Editing a minibinder against a bacterial anti-sigma factor antagonist

The target is a bacterial anti-sigma factor antagonist.

Target sequence: MEIITREQNSLQIISLKGRLDASTAPQLQTNFEGNIVLGNRFFILNCQGVDYVSSGGLRVLLIMTKKVRALAGGLVLSNLHPFVEDLLTMAGFNKVIPTVASEEEAINLLTKGETK

Starting binder: SPEPSEEEIEEEIEDAKFEEKIDKAFKEKQELEEELEELKKEEEESGDGDTEELEEVKKKLRELNMEIAQKMIEIFLESEDD

A model of the two together, with the target as the first chain:
């Protein structure tokens, strides 16, 4: 799995390419934990390159979500393939992890949460 | 390097407890998921993995992934309960 991270507007945009499953999820979790150590708290996971998500991948997404919420941060998924998005919705993950169609919408969602 | 506060240590303990519960739920089905993934791979490679057999394996994988995901969401929601 390829992971490319960039910063925009004090948000960390993590672009994923490949499968997100039990064998690849540790790479994502390590990247995320490094960002937390650096003080980053707001993340966009761009899933345009993600063609498969297993329960092992979903496990890591929940762990990441729990962590950012405990730190008063945020995590948003963007650019999900329809079949992946349908799986997440049927499982009820849409109640836990915000999903949007684009990085622009994800940025708006996370910066809107900063305004009171 | 600054030492973690008592509050930070307690938060790390709570994170570890949450991860342990999630891992337990995930591991209960992990062996079955791995078995189904192996069957899916064999069906795709054999060329005799006809549409019906391959679709049955994919269906079982989707159902198993759904079951595990719903359990993990339940654990997550319980941990967020105020």
């Amino acid at each position: 799995m390829e992971i490319i991270t960039r910063e925009q507007n004090s948000l960390q945009i993590i672009s994923l390419k490949g499968r997100l499953d039990a064998s690849t999820a540790p790479q994502l979790q390590t990247n995320f934990e490094g960002n937390i150590v650096l003080g980053n708290r707001f993340f966009i996971l761009n899933c345009q390159g993600v063609d498969y998500v297993s329960s092992g991948g979903l496990r890591v997404l929940l762990i990441m979500t729990k962590k950012v919420r405990a730190l008063a941060g945020g995590l948003v998924l963007s650019n999900l393939h329809p079949f992946v998005e349908d799986l997440l919705t049927m499982a009820g993950f849409n109640k836990v992890i915000p999903t949007v169609a684009s990085e622009e919408e994800a940025i708006n969602l996370l910066t809107k949460g900063e305004t009171k | 390097s600054p030492e973690p506060s008592e509050e930070e240590i307690e938060e790390e303990i709570e994170d570890a407890k949450f991860e342990e519960k999630i891992d337990k739920a995930f591991k209960e089905k992990q062996e079955l998921e791995e078995e189904l993934e192996e069957l899916k791979k064999e069906e795709e490679e054999s060329g005799d993995g006809d549409t019906e057999e391959l679709e049955e394996v994919k269906k079982k994988l989707r159902e198993l992934n759904m079951e595990i995901a719903q359990k993990m969401i339940e654990i997550f929601l319980e941990s967020e309960d105020d």

All structures and binding effects described here come from computer prediction, not laboratory experiments.

1. Predicted affinity for the F18I+F76M candidate goes down sharply. In the starting binder, Phe18 on helix 1 lies against the target's Leu62, Ile63 and Lys66, while Phe76 on helix 2 covers target Leu62, Thr65, Lys66, Arg69 and Val96. Without these rings, no reliable complex emerges. Either loss could be responsible.

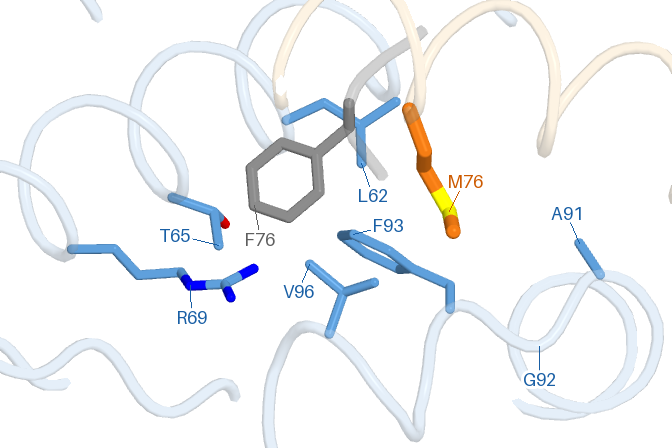
F76M near target Leu62, Thr65 and Val96, with the old side chain gray, the new one orange and target residues blue. In every panel, a dashed line is a polar contact in that particular model; the description keeps to bonds found in a majority of the models.

2. R62Q has essentially no effect on predicted binding. Neither arginine nor glutamine at this helix 2 position holds a steady target contact, although binder Glu33 loses its hydrogen bond to target Ser55. The starting binder stays.

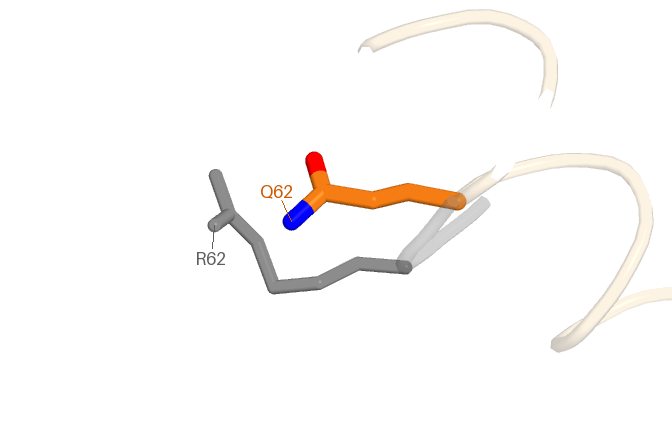
R62Q, with no target residue near enough to draw.

3. When you put I73L+F76V into the binder, modelled affinity falls steeply. Binder Ile73 originally rests on target Gly92 and Phe93, but this candidate has no dependable placement. Leucine preserves the size of isoleucine, so the much smaller valine at 76 is the likelier cause.

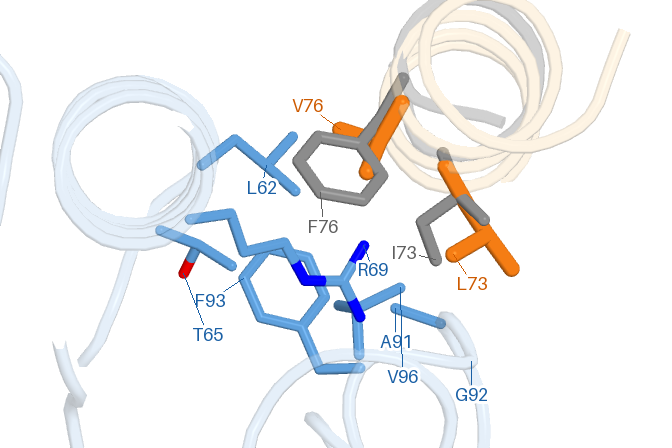
I73L+F76V near target Leu62, Gly92, Phe93 and Val96.

4. M66A, on helix 2, is predicted to favor binding. The methionine touches target Met90 and Ala91, whereas alanine touches only Met90, and binder Met72 also leaves target Ser55. Lost contacts do not explain a gain, though a short side chain may let the helix settle more comfortably. This becomes the best design so far.

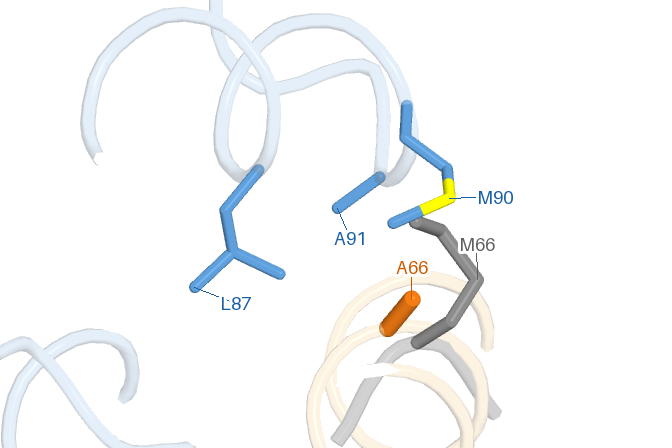
M66A beside target Leu87, Met90 and Ala91.

5. N65L makes the binder bind better in the prediction. On helix 2, Asn65 touches target Ser54 and hydrogen-bonds to Tyr52 and the Ser55 backbone. Leucine gives up those bonds but nestles against target Ser54, Ser55 and Leu87. Binder Glu33 now bonds to that Ser55 backbone, and binder Leu77 reaches target Val96. Nonpolar packing seems to suit this spot, and N65L is carried forward with M66A.

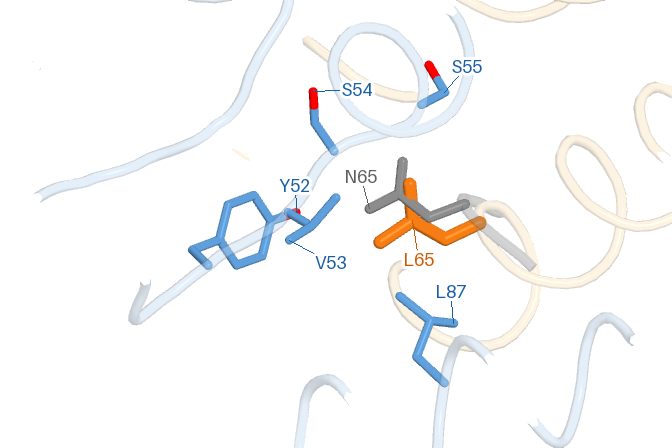
N65L among target Tyr52, Ser54, Ser55 and Leu87.

6. For M72E, the model expects binding to fall heavily. Binder Met72, on helix 2, lies against target Leu58, Arg59 and Leu62; with glutamate, no convincing complex forms. Burying a charge beside two leucines probably costs more than the nearby arginine can repay.

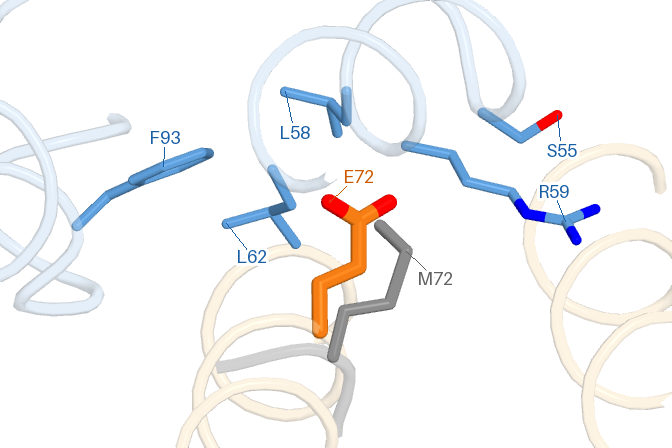
M72E facing target Leu58, Arg59 and Leu62.

7. Predicted affinity for the E80L candidate stays about the same. Near the end of helix 2, Glu80 forms salt bridges with target Lys66 and Arg69, while leucine simply leans on Arg69. Binder Ser79 trades its hydrogen bond to Lys66 for packing, and binder Leu77 leaves target Val96. The salt bridges appear replaceable, but the edit is not kept.

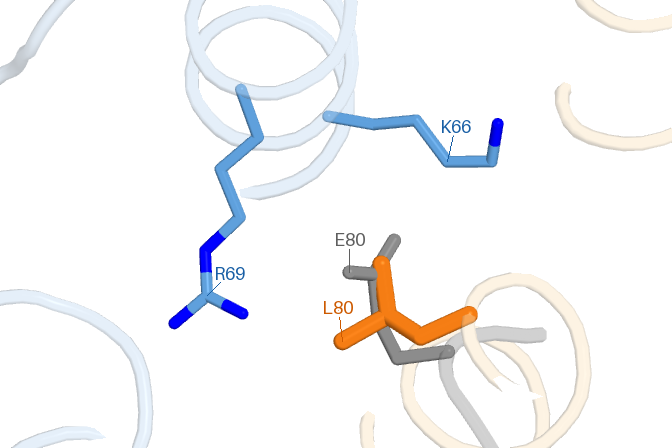
E80L beside target Lys66 and Arg69.

8. E14D+E37D has little effect on computed binding. Both edits shorten acidic side chains on helix 1. Position 14 has no steady contact either way. Binder Glu37 touches and hydrogen-bonds to target Tyr52, whereas aspartate forms a salt bridge with target Arg19. Binder Lys41 also comes near that arginine, and the repulsion may offset any benefit. Neither edit is retained.

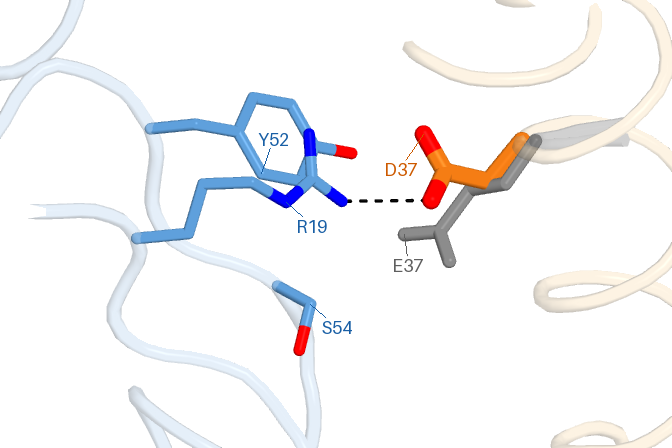
E37D near target Arg19, Tyr52 and Ser54.

9. When you put A69G+I73L into helix 2, predicted affinity rises. Binder Ala69 grazes target Leu58 and Ala91, and glycine also brushes Phe93. Binder Leu73 keeps isoleucine's contacts with target Gly92 and Val96 but drops Leu62 and Phe93. Elsewhere, binder Arg62 gains a hydrogen bond to the backbone of target Phe83. The helix may seat better, though neither edit can take sole credit. Both join the best design so far, which strengthens the suspicion against F76V in candidate 3.

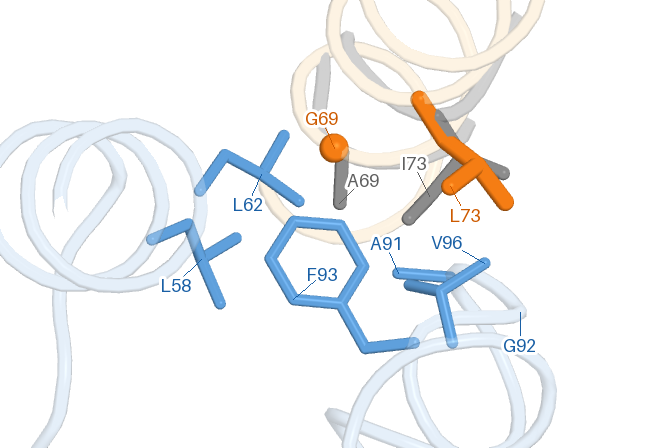
A69G+I73L near target Leu58, Ala91, Gly92, Phe93 and Val96.

10. G69Y+L73Y, within the binding region, is predicted to strongly disfavor binding. Binder Gly69 sits just off target Leu58, Ala91 and Phe93, and binder Leu73 meets target Gly92 and Val96. With two tyrosines, the binder finds no reliable position, plausibly because one or both rings lack room.

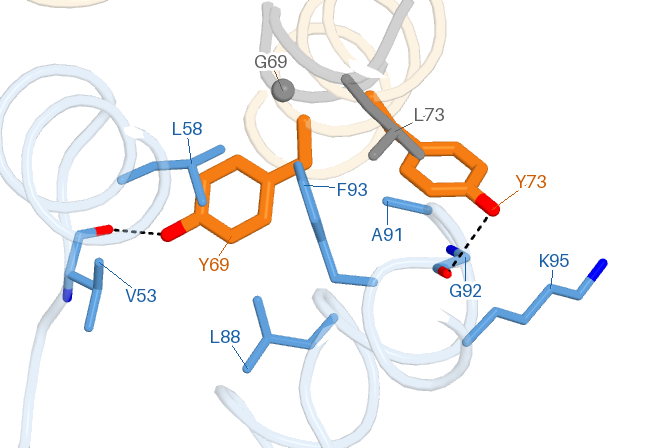
G69Y+L73Y near target Leu58, Leu88, Ala91 and Phe93.

11. E19R leaves the binder binding much as before in the prediction. On helix 1, Glu19 sits near the like charge of target Glu33. Arginine turns this into a salt bridge and still touches target Ile63. However, binder Asp15 loses its bridge to target Lys67, perhaps cancelling the gain. Glu19 stays.

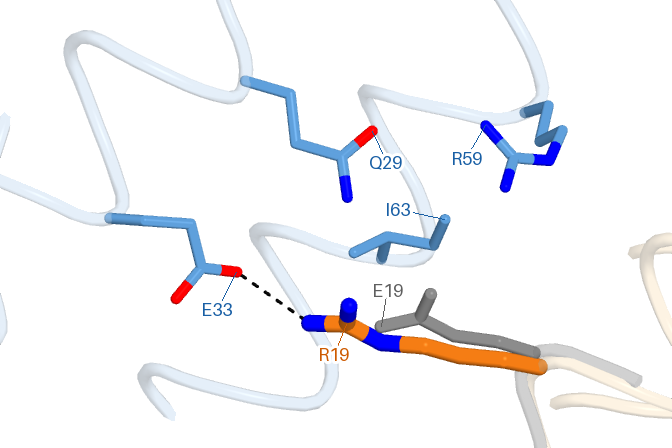
E19R near target Gln29, Glu33 and Ile63.

12. For K27N, the model expects binding to hold. Neither side chain at this helix 1 position engages the target steadily. Binder Arg62 loses its bond to target Phe83 at no evident cost, and the edit is set aside.

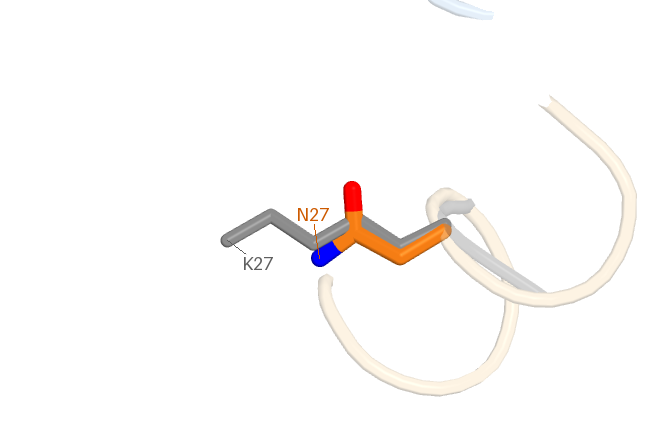
K27N, with no target residue close enough to show.

13. Predicted affinity for the Q30K+R62Q candidate goes down markedly. On helix 1, Gln30 grazes target Ala22, while lysine has no steady partner. Binder Gln62 keeps arginine's bond to the target Phe83 backbone and adds packing on Phe83, Leu87 and Met90. Meanwhile, binder Phe18 slips off target Leu62 and Ile63, and binder Asp15 loses target Lys67, so helix 1 may be displaced. R62Q alone is neutral in candidate 2, which casts suspicion on Q30K, but the surrounding design has since changed.

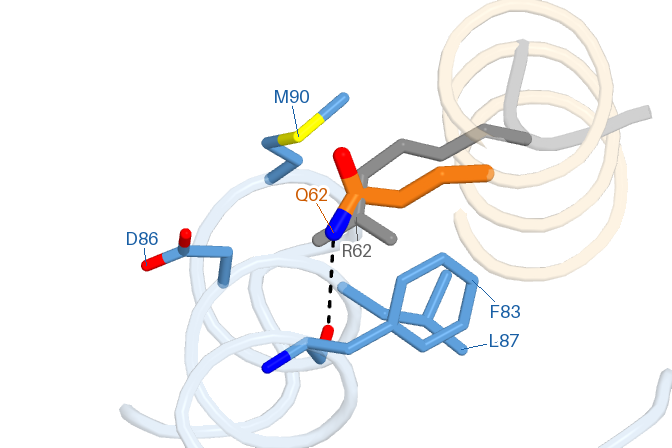
R62Q beside target Phe83, Asp86, Leu87 and Met90.

14. E12A has no appreciable effect on modelled binding. Neither glutamate nor alanine at this helix 1 position makes a lasting target contact. Binder Phe18 loses its contact with target Leu62, apparently harmlessly. The best design so far is unchanged.

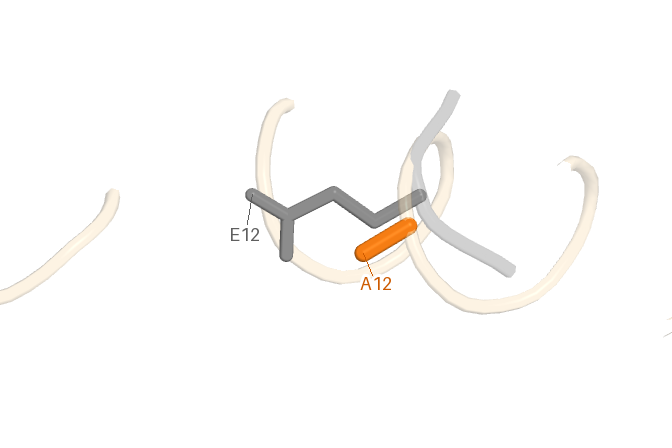
E12A, with no target residue within drawing range.

15. When you put F76N into the binder, expected affinity falls drastically, and no trustworthy complex remains. Small, polar asparagine presumably cannot replace the ring spanning target Leu62, Thr65, Lys66, Arg69 and Val96. This single edit isolates the importance of binder Phe76. Candidates 1 and 3 hint that being nonpolar is not enough here.

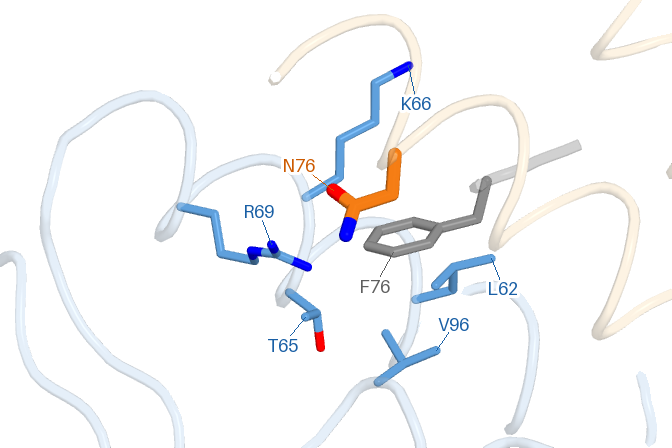
F76N facing target Leu62, Thr65, Lys66, Arg69 and Val96.

16. F18M+G69W is predicted to disfavor binding severely, leaving the binder without a credible placement. Methionine removes the ring that rests on target Leu62, Ile63 and Lys66, while tryptophan adds bulk beside target Leu58, Ala91 and Phe93. Crowding would fit candidate 10, and the lost ring would fit candidate 1, so the cause remains open.

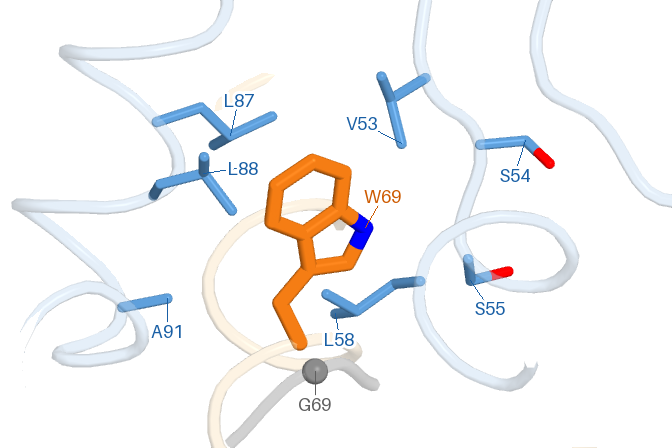
G69W among target Val53, Leu58, Leu87, Leu88 and Ala91.

The best design overall is candidate 9, carrying N65L+M66A+A69G+I73L, all on helix 2. It has a confidently modelled interface and is predicted to bind far better than the starting binder.

Final binder: SPEPSEEEIEEEIEDAKFEEKIDKAFKEKQELEEELEELKKEEEESGDGDTEELEEVKKKLRELLAEIGQKMLEIFLESEDD

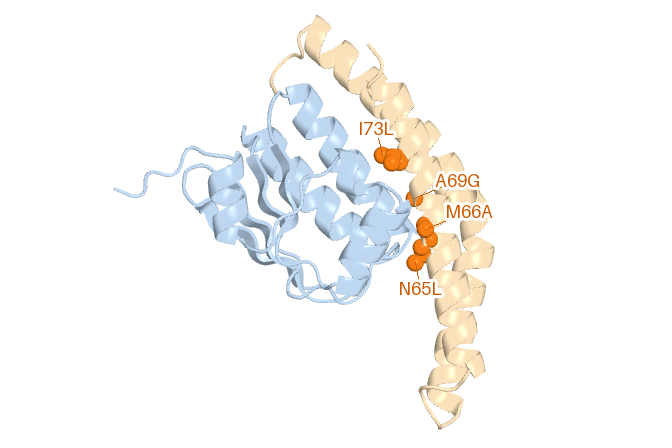
The final complex, with the target pale blue, the binder pale orange and side chains that differ from the start as orange spheres.

Against this target, the predictions favor a nonpolar face on helix 2. Its best-supported anchors are binder Phe76, a broad ring over target Leu62 and Val96, and binder Met72, an uncharged chain against target Leu58 and Arg59. They also favor leucine at binder position 65 near target Leu87, a small residue at 66 against target Met90, and glycine at 69 paired with leucine at 73. On helix 1, Phe18 is worth preserving, although it is never edited alone.

The predictions show no gain from reworking the charged contacts at binder positions 19, 37 and 80, or from editing 12 and 27. They argue against burying an acid at 72, replacing the ring at 76 and combining Q30K+R62Q. Bulky aromatics at 69 and 73 also look risky, though that evidence comes only from paired edits.